Substitutions in an antibody Fv against a fungal WD40 repeat protein

The target is the WD40 repeat domain-containing protein of Suillus luteus UH-Slu-Lm8-n1.

Target sequence: MSQLIPSTTPIRTFEDREGKVMTVAIFPNRPRMVTGSDDKTLRLWDLETGVVLKKMEGHCSEVWALAVSRDGRMIASGDFDGQFIAWHGETGESLIT

Starting Fv, numbered sequentially along each chain: VH: QVQLVQSGAEVKKPGASVKVSCKASGFISEGDFIHWVRQAPGQRLEWMGWILPNYDLEIYDAKFQGRVTITRDTSASTAYMELSSLRSEDTAVYYCARSTVDRNAFDVWGQGTLVTVSS VL: DIVMTQSPDSLAVSLGERATINCKSSQSLSSSGSTARVLAWYQQKPGQPPKLLIYWNSNRASGVPDRFSGSGSGTDFTLTISSLQAEDVAVYYCKQGVVYFTFGGGTKVEIK

Co-folded model of the target and the binder:
Amino acid sequence: MSQLIPSTTPIRTFEDREGKVMTVAIFPNRPRMVTGSDDKTLRLWDLETGVVLKKMEGHCSEVWALAVSRDGRMIASGDFDGQFIAWHGETGESLIT
Amino acid sequence: QVQLVQSGAEVKKPGASVKVSCKASGFISEGDFIHWVRQAPGQRLEWMGWILPNYDLEIYDAKFQGRVTITRDTSASTAYMELSSLRSEDTAVYYCARSTVDRNAFDVWGQGTLVTVSS
Amino acid sequence: DIVMTQSPDSLAVSLGERATINCKSSQSLSSSGSTARVLAWYQQKPGQPPKLLIYWNSNRASGVPDRFSGSGSGTDFTLTISSLQAEDVAVYYCKQGVVYFTFGGGTKVEIK
Repeated sequence: MSQLIPSTTPIRTFEDREGKVMTVAIFPNRPRMVTGSDDKTLRLWDLETGVVLKKMEGHCSEVWALAVSRDGRMIASGDFDGQFIAWHGETGESLIT
Repeated sequence: QVQLVQSGAEVKKPGASVKVSCKASGFISEGDFIHWVRQAPGQRLEWMGWILPNYDLEIYDAKFQGRVTITRDTSASTAYMELSSLRSEDTAVYYCARSTVDRNAFDVWGQGTLVTVSS
Repeated sequence: DIVMTQSPDSLAVSLGERATINCKSSQSLSSSGSTARVLAWYQQKPGQPPKLLIYWNSNRASGVPDRFSGSGSGTDFTLTISSLQAEDVAVYYCKQGVVYFTFGGGTKVEIK
């Protein structure tokens, strides 16, 4: 979440295909991450293969706040309208809006 | 009208743990967050984490990630905050507060619990 | 981590005069031209818990007098007390958040 080392990763190139990436969270204990974008979506990534596992839709504004729970089972996201959504960490399916 | 009532003041020695309770009276909906915020004497408010009780989802500030545990007892309408490995710097008033999903503002606060850590 | 920086640290204002409290975030809290709905303001008097004043950047909470107003966008936010009253002596905090939350350092308002 708070990593600020853009010079060591092509994240901008990798993420520019669908919109500007606003935020990133790394899962504990597995090679997986979730990104939030100004296109109002999240993406769940497999870091070993580089593929998108799930495009996660539901936000009505740019997704800029993101956390993965301590055990990796849940993703929490927030947008510029202050909307909060919780998601399953394994599937990327939404739980609440 | 919702009220949050916290457990009483505690005096602890370094290395101990403290568990503070926060009991809700009145209706707390399934979309309500319970936050924990502390304030050392003369210092700013410091957010520690929240729980969304109906989903067993807790998020913690990175500063407290390894020392804080927020839990709940739904049958008692009570949330708990446990802080371990206490140091003198943990001397503070600990507040619980409620927010709703659609506001993200802390509109109901507990009265605060003073935790004093001294040798 | 988003840092919220308040200025000034303390402010002395004559009764009936305007008090202006600034809060700056380390990154934008809104889209260009949009209000920052994640921003709130709190008032805290000695020995009391904080009290919500403003939510969604500019909306007064129930029971908050008209003299309190919030404004700003992007990284720069302001709480204004249009005509300071004696009961407004307190410390004021801005706060941002939707998932993680950060408070500003506080601004103490006193009567000059």

All structures and binding effects described here are computed predictions, not measurements.

With the starting Fv as the template, the first variant is VH Y55->G + VL S30->D. Y55, in CDR-H2, rests against target I96, while S30, in CDR-L1, grazes target F80. The modelled interface deteriorates sharply. Glycine makes no lasting contact, aspartate stays at the fringe, and VH Q65 loses a backbone hydrogen bond to target R70, although some packing appears elsewhere. Removing an aromatic ring from a hydrophobic partner is a plausible cost, but the new charge may also matter.

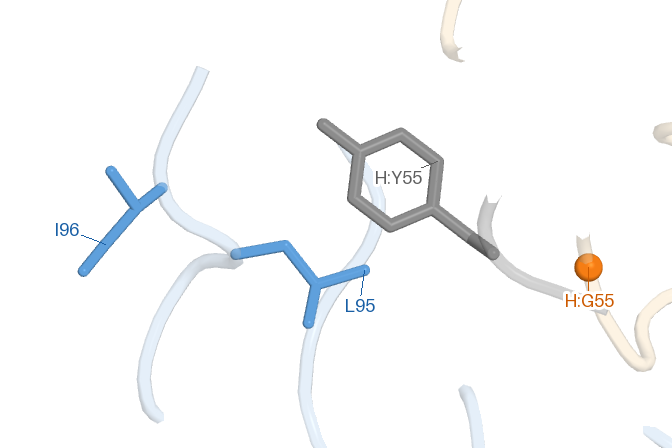
VH Y55->G near target L95 and I96, with the old side chain gray, the new one orange and target residues blue. Each close-up shows one of several predicted models, with close polar atoms joined by dashes; the text counts only contacts that most of the models share.

VH F33->L replaces a CDR-H1 ring that lies against target F84. Predicted binding is essentially unchanged, and the template stays. Leucine still reaches F84, which gains VH V101 as a partner and loses VL V99, and the backbone hydrogen bonds to target R70 disappear. An aliphatic side chain appears sufficient here.

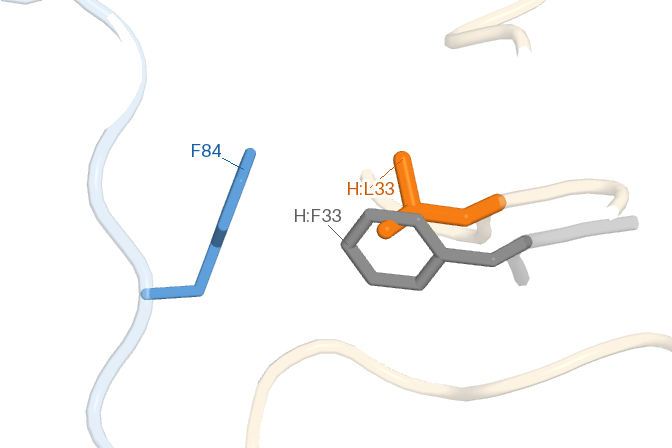
VH F33->L beside target F84.

VL R37->I changes a CDR-L1 arginine that leans on target D81. This is predicted to impair binding severely, and the Fv can no longer be placed reliably on the target. A long, positive side chain probably suits the acidic neighbour better than a short, branched hydrocarbon.

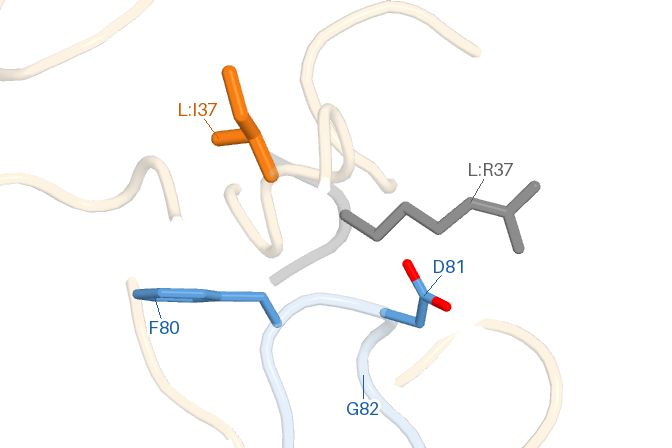
VL R37->I, overlaid on the template's pose, with target F80, D81 and G82.

VL L29->F + VL R37->N alters the same partner of target D81, along with a leucine touching target W64. The modelled interface deteriorates greatly, leaving no dependable arrangement. Asparagine is polar but, like isoleucine, lacks arginine's reach and charge. That shared loss may be the cause, though phenylalanine could also crowd W64.

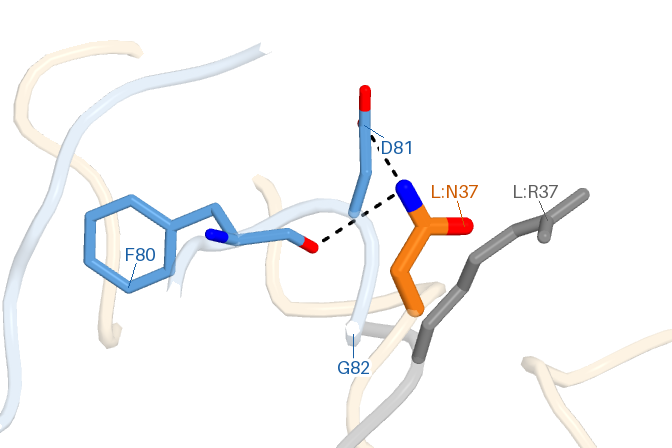
VL R37->N near target F80, D81 and G82.

In VL S28->W + VL S30->L, two serines that skim target F80 become hydrophobic. The pair is predicted to impair binding strongly. Tryptophan still only brushes F80 and leucine has no stable partner, while VH V101 gains contact with target F84. The added bulk seems to find little to bury against, but the contacts do not explain so large a loss.

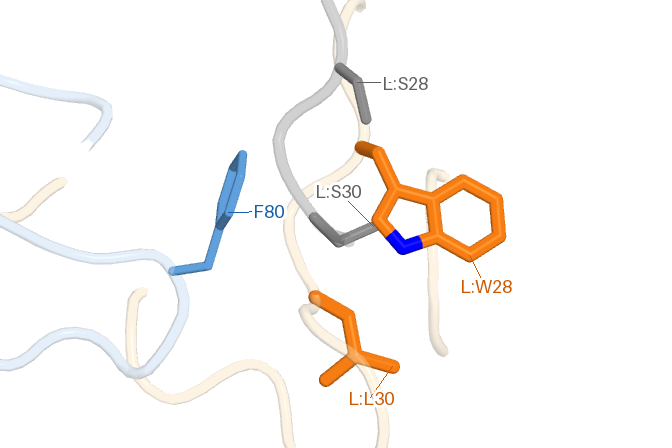
VL S28->W + VL S30->L beside target F80.

VH W50->F + VL S30->G shrinks a CDR-H2 tryptophan lying on target A76 and F84 and removes the serine side chain near target F80. A large deterioration of the modelled interface follows, and the binding geometry becomes uncertain. Phenylalanine may be too small to span both partners, or glycine may loosen CDR-L1.

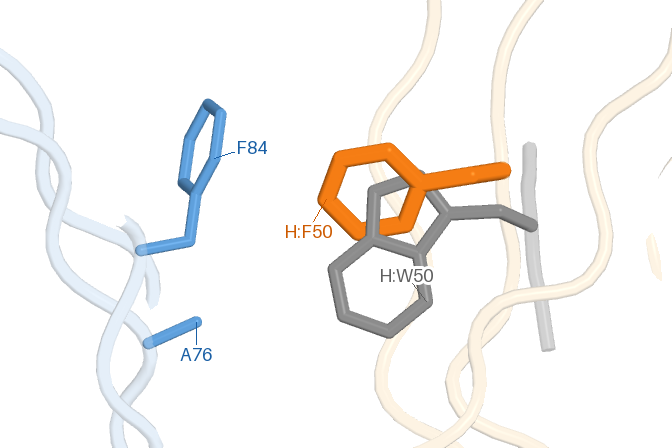
VH W50->F with target A76 and F84.

VL S31->W enlarges a CDR-L1 serine in light contact with target S61, E62 and F80. By itself, it is predicted to impair binding heavily. No convincing complex forms in the model, which suggests that an indole does not fit so close to these target loops.

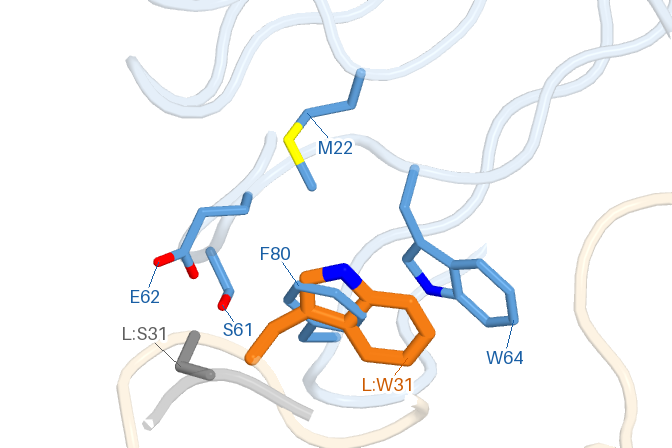
VL S31->W, overlaid on the template's pose, with target S61, E62, W64 and F80.

VH I59->W + VL S30->I changes a CDR-H2 isoleucine seated on target A67 and the serine bordering target F80. The modelled interface deteriorates markedly. Both new residues keep those contacts, but VH Y60, Q65 and V68 in the framework all let go of target R70. Tryptophan may push this edge of the Fv away, although its effect is not separated from that of the VL substitution.

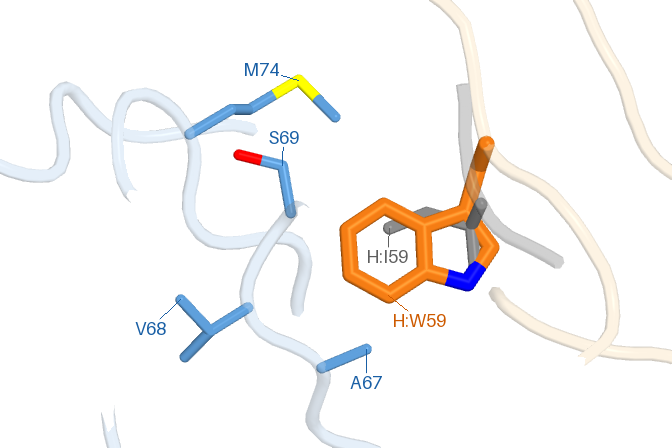
VH I59->W near target A67, V68, S69 and M74.

VL V98->R replaces a CDR-L3 valine nestled among target W64, G78, G82 and F84. Severely impaired binding is predicted, with no trustworthy placement of the Fv. Two aromatic rings and two glycines offer a close, largely nonpolar seat, which probably accommodates neither arginine's length nor its charge.

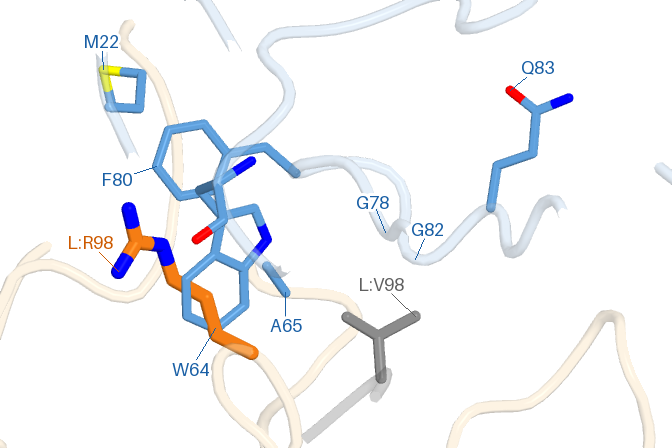
VL V98->R, overlaid on the template's pose, with target W64, G78 and G82.

VH E58->T + VL V99->Y alters a glutamate just reaching target S69 and a CDR-L3 valine fitted against target A65, A76, S77 and F84. Here the modelled interface deteriorates steeply, and its geometry is unresolved. Small target side chains let valine approach the strands closely, so tyrosine may hold the surfaces apart. A cost from threonine cannot be excluded.

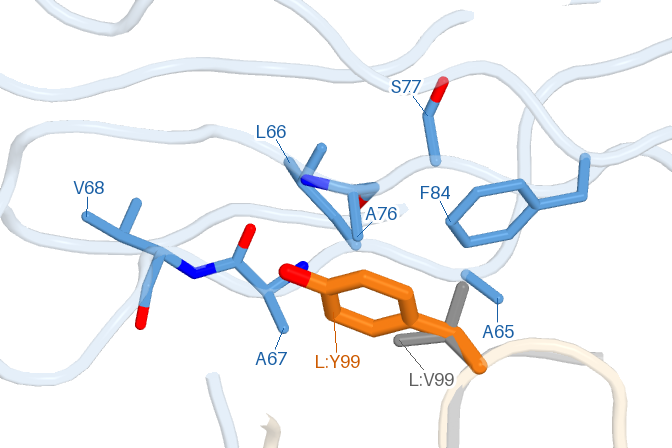
VL V99->Y, overlaid on the template's pose, with target A65, A76, S77 and F84.

VH W50->E + VL Y100->L removes two aromatics, the first covering target A76 and F84 and the second target A67. Together they are predicted to impair binding greatly, and the model settles on no clear orientation. Burying a carboxylate on a nonpolar patch is likely costly, and losing the tyrosine ring may add to the damage.

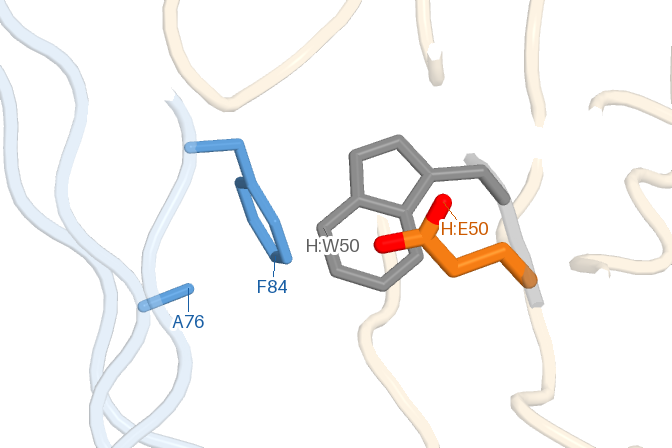
VH W50->E with target A76 and F84.

VL S31->L + VL V99->W enlarges both the serine near target S61, E62 and F80 and the valine on target A65, A76, S77 and F84. The modelled interface deteriorates badly, with no reliable contacts to inspect. Crowding at either site would agree with the earlier enlargements.

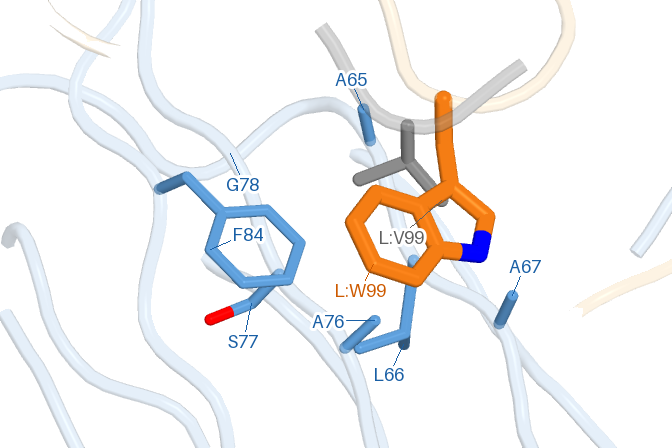
VL V99->W, overlaid on the template's pose, with target A65, A76, S77 and F84.

VH I59->M + VL S31->V exchanges the isoleucine on target A67 and that same serine beside target E62. The prediction is a major impairment of binding, without a well-defined complex. Flexible methionine may fit less snugly than isoleucine, or even valine may be too large at VL position 31.

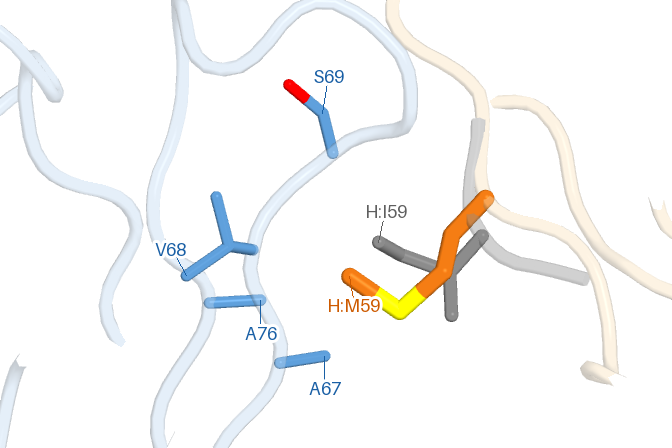
VH I59->M, overlaid on the template's pose, with target A67, V68, S69 and A76.

VH D102->T changes a CDR-H3 aspartate that has no persistent target contact. The modelled interface improves, and this variant becomes the template. Threonine has no regular partner either, so contacts do not explain the gain. Removing a negative charge might ease the approach to a site bearing target E62, D79 and D81.

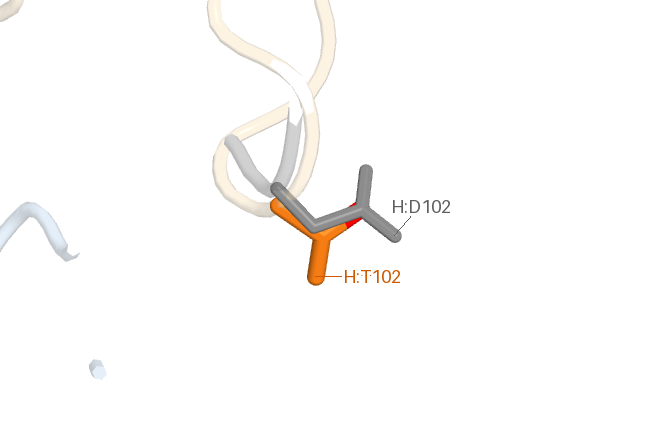
VH D102->T, with no target residue near enough to be drawn.

VH F33->L + VL S31->G revisits the ring on target F84 and the serine that, in this template, grazes target E62 and F80. The combination is predicted to improve binding, and both substitutions enter the template. Leucine and glycine touch those partners only lightly, but VL S32 now hydrogen-bonds to E62, including through backbone, and VH E30 meets target I96. VH L52 and VL V99 lose their packing against F84, and VH V68 its bond to target R70. Since VH F33->L alone was neutral on the earlier template, glycine is the likelier contributor, perhaps by letting CDR-L1 bend toward E62.

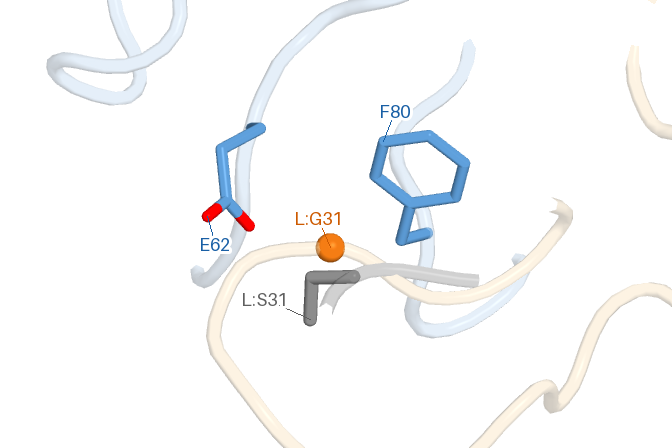
VL S31->G beside target E62 and F80.

VH I59->Y + VL V99->S replaces the isoleucine on target A67 and the valine now lying on target A65, A76 and S77. Relative to the new template, the modelled interface deteriorates sharply. Tyrosine retains A67, but serine only skims target A65, L66 and A76, and VL Y100 loses its hold on A67. Serine probably underfills the space that aromatics seem to overfill, though the new tyrosine could also displace Y100.

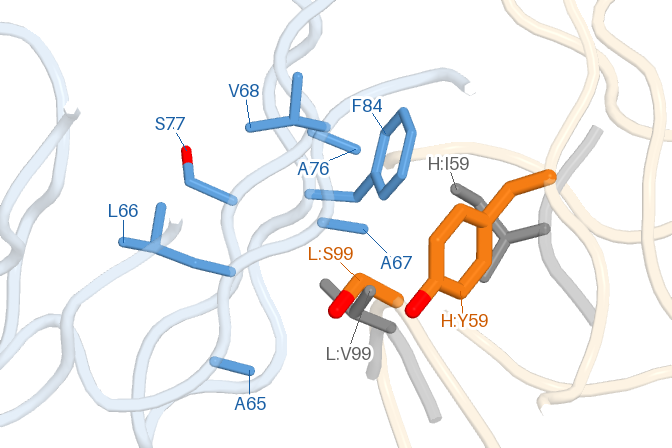
VH I59->Y + VL V99->S with target A65, L66, A67, A76 and S77.

VL V98->Y puts a ring in place of the valine enclosed by target W64, G78, G82 and F84. It is predicted to impair binding drastically, and no credible docking remains. Tyrosine is uncharged yet fares like arginine, which points to size as a limit here.

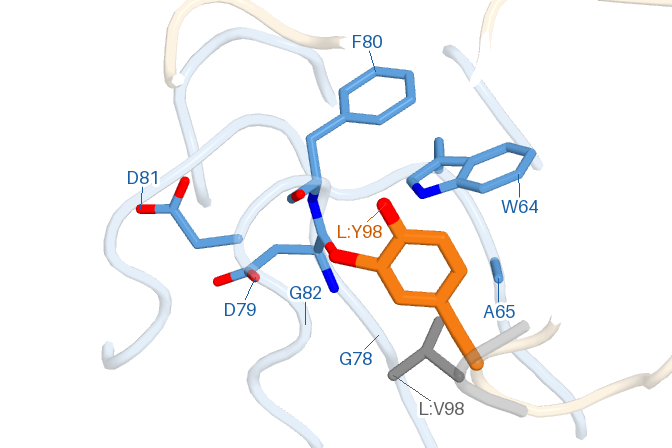
VL V98->Y among target W64, G78, F80 and G82.

VH L57->F + VH A105->S changes a CDR-H2 leucine touching target S69 and M74 and a CDR-H3 alanine with no sustained target contact. The modelled interface improves, and both substitutions are kept. Phenylalanine retains leucine's partners and extends to target I75 and A76, while serine remains unengaged. Broader coverage of this hydrophobic strand is the likely reason, although an indirect effect of serine is possible.

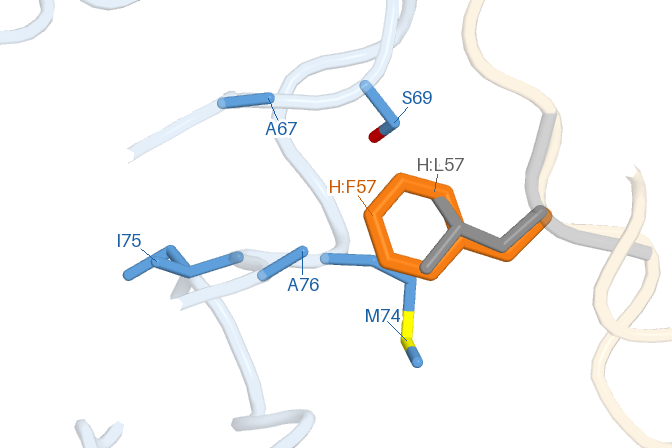
VH L57->F with target S69, M74, I75 and A76.

The best design overall carries VH F33->L + VH L57->F + VH D102->T + VH A105->S + VL S31->G, and is predicted to bind far better than the starting Fv.

Final sequence: VH: QVQLVQSGAEVKKPGASVKVSCKASGFISEGDLIHWVRQAPGQRLEWMGWILPNYDFEIYDAKFQGRVTITRDTSASTAYMELSSLRSEDTAVYYCARSTVTRNSFDVWGQGTLVTVSS VL: DIVMTQSPDSLAVSLGERATINCKSSQSLSGSGSTARVLAWYQQKPGQPPKLLIYWNSNRASGVPDRFSGSGSGTDFTLTISSLQAEDVAVYYCKQGVVYFTFGGGTKVEIK

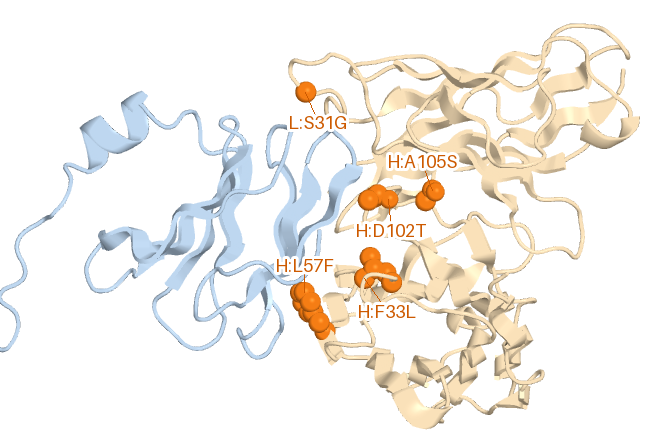
The final complex, with the target pale blue, the Fv pale orange and side chains that differ from the start as orange spheres.

Against this target, the predictions favor closely fitted nonpolar side chains over the strands. Compact valines suit VL position 98, between target W64 and F84, and VL position 99, over target A65, A76 and S77. Aromatics serve around them: VH W50 on target A76 and F84, VH Y55 on target M74, L95 and I96, VH F57 along target M74 to A76, and VL Y100 sharing target A67 with VH I59. VH position 33 accepts leucine or phenylalanine.

Beside the acidic target loops, the predictions favor arginine at VL position 37 against target D81, and glycine at VL position 31 with VL S32 bonding to target E62. They also prefer threonine to aspartate at VH position 102. They argue most directly against bulk at VL positions 31 and 98 and against losing VL R37. Resizing VL V99, replacing VH I59 and trimming the CDR-H2 aromatics also look unfavorable, though that evidence comes only from paired substitutions.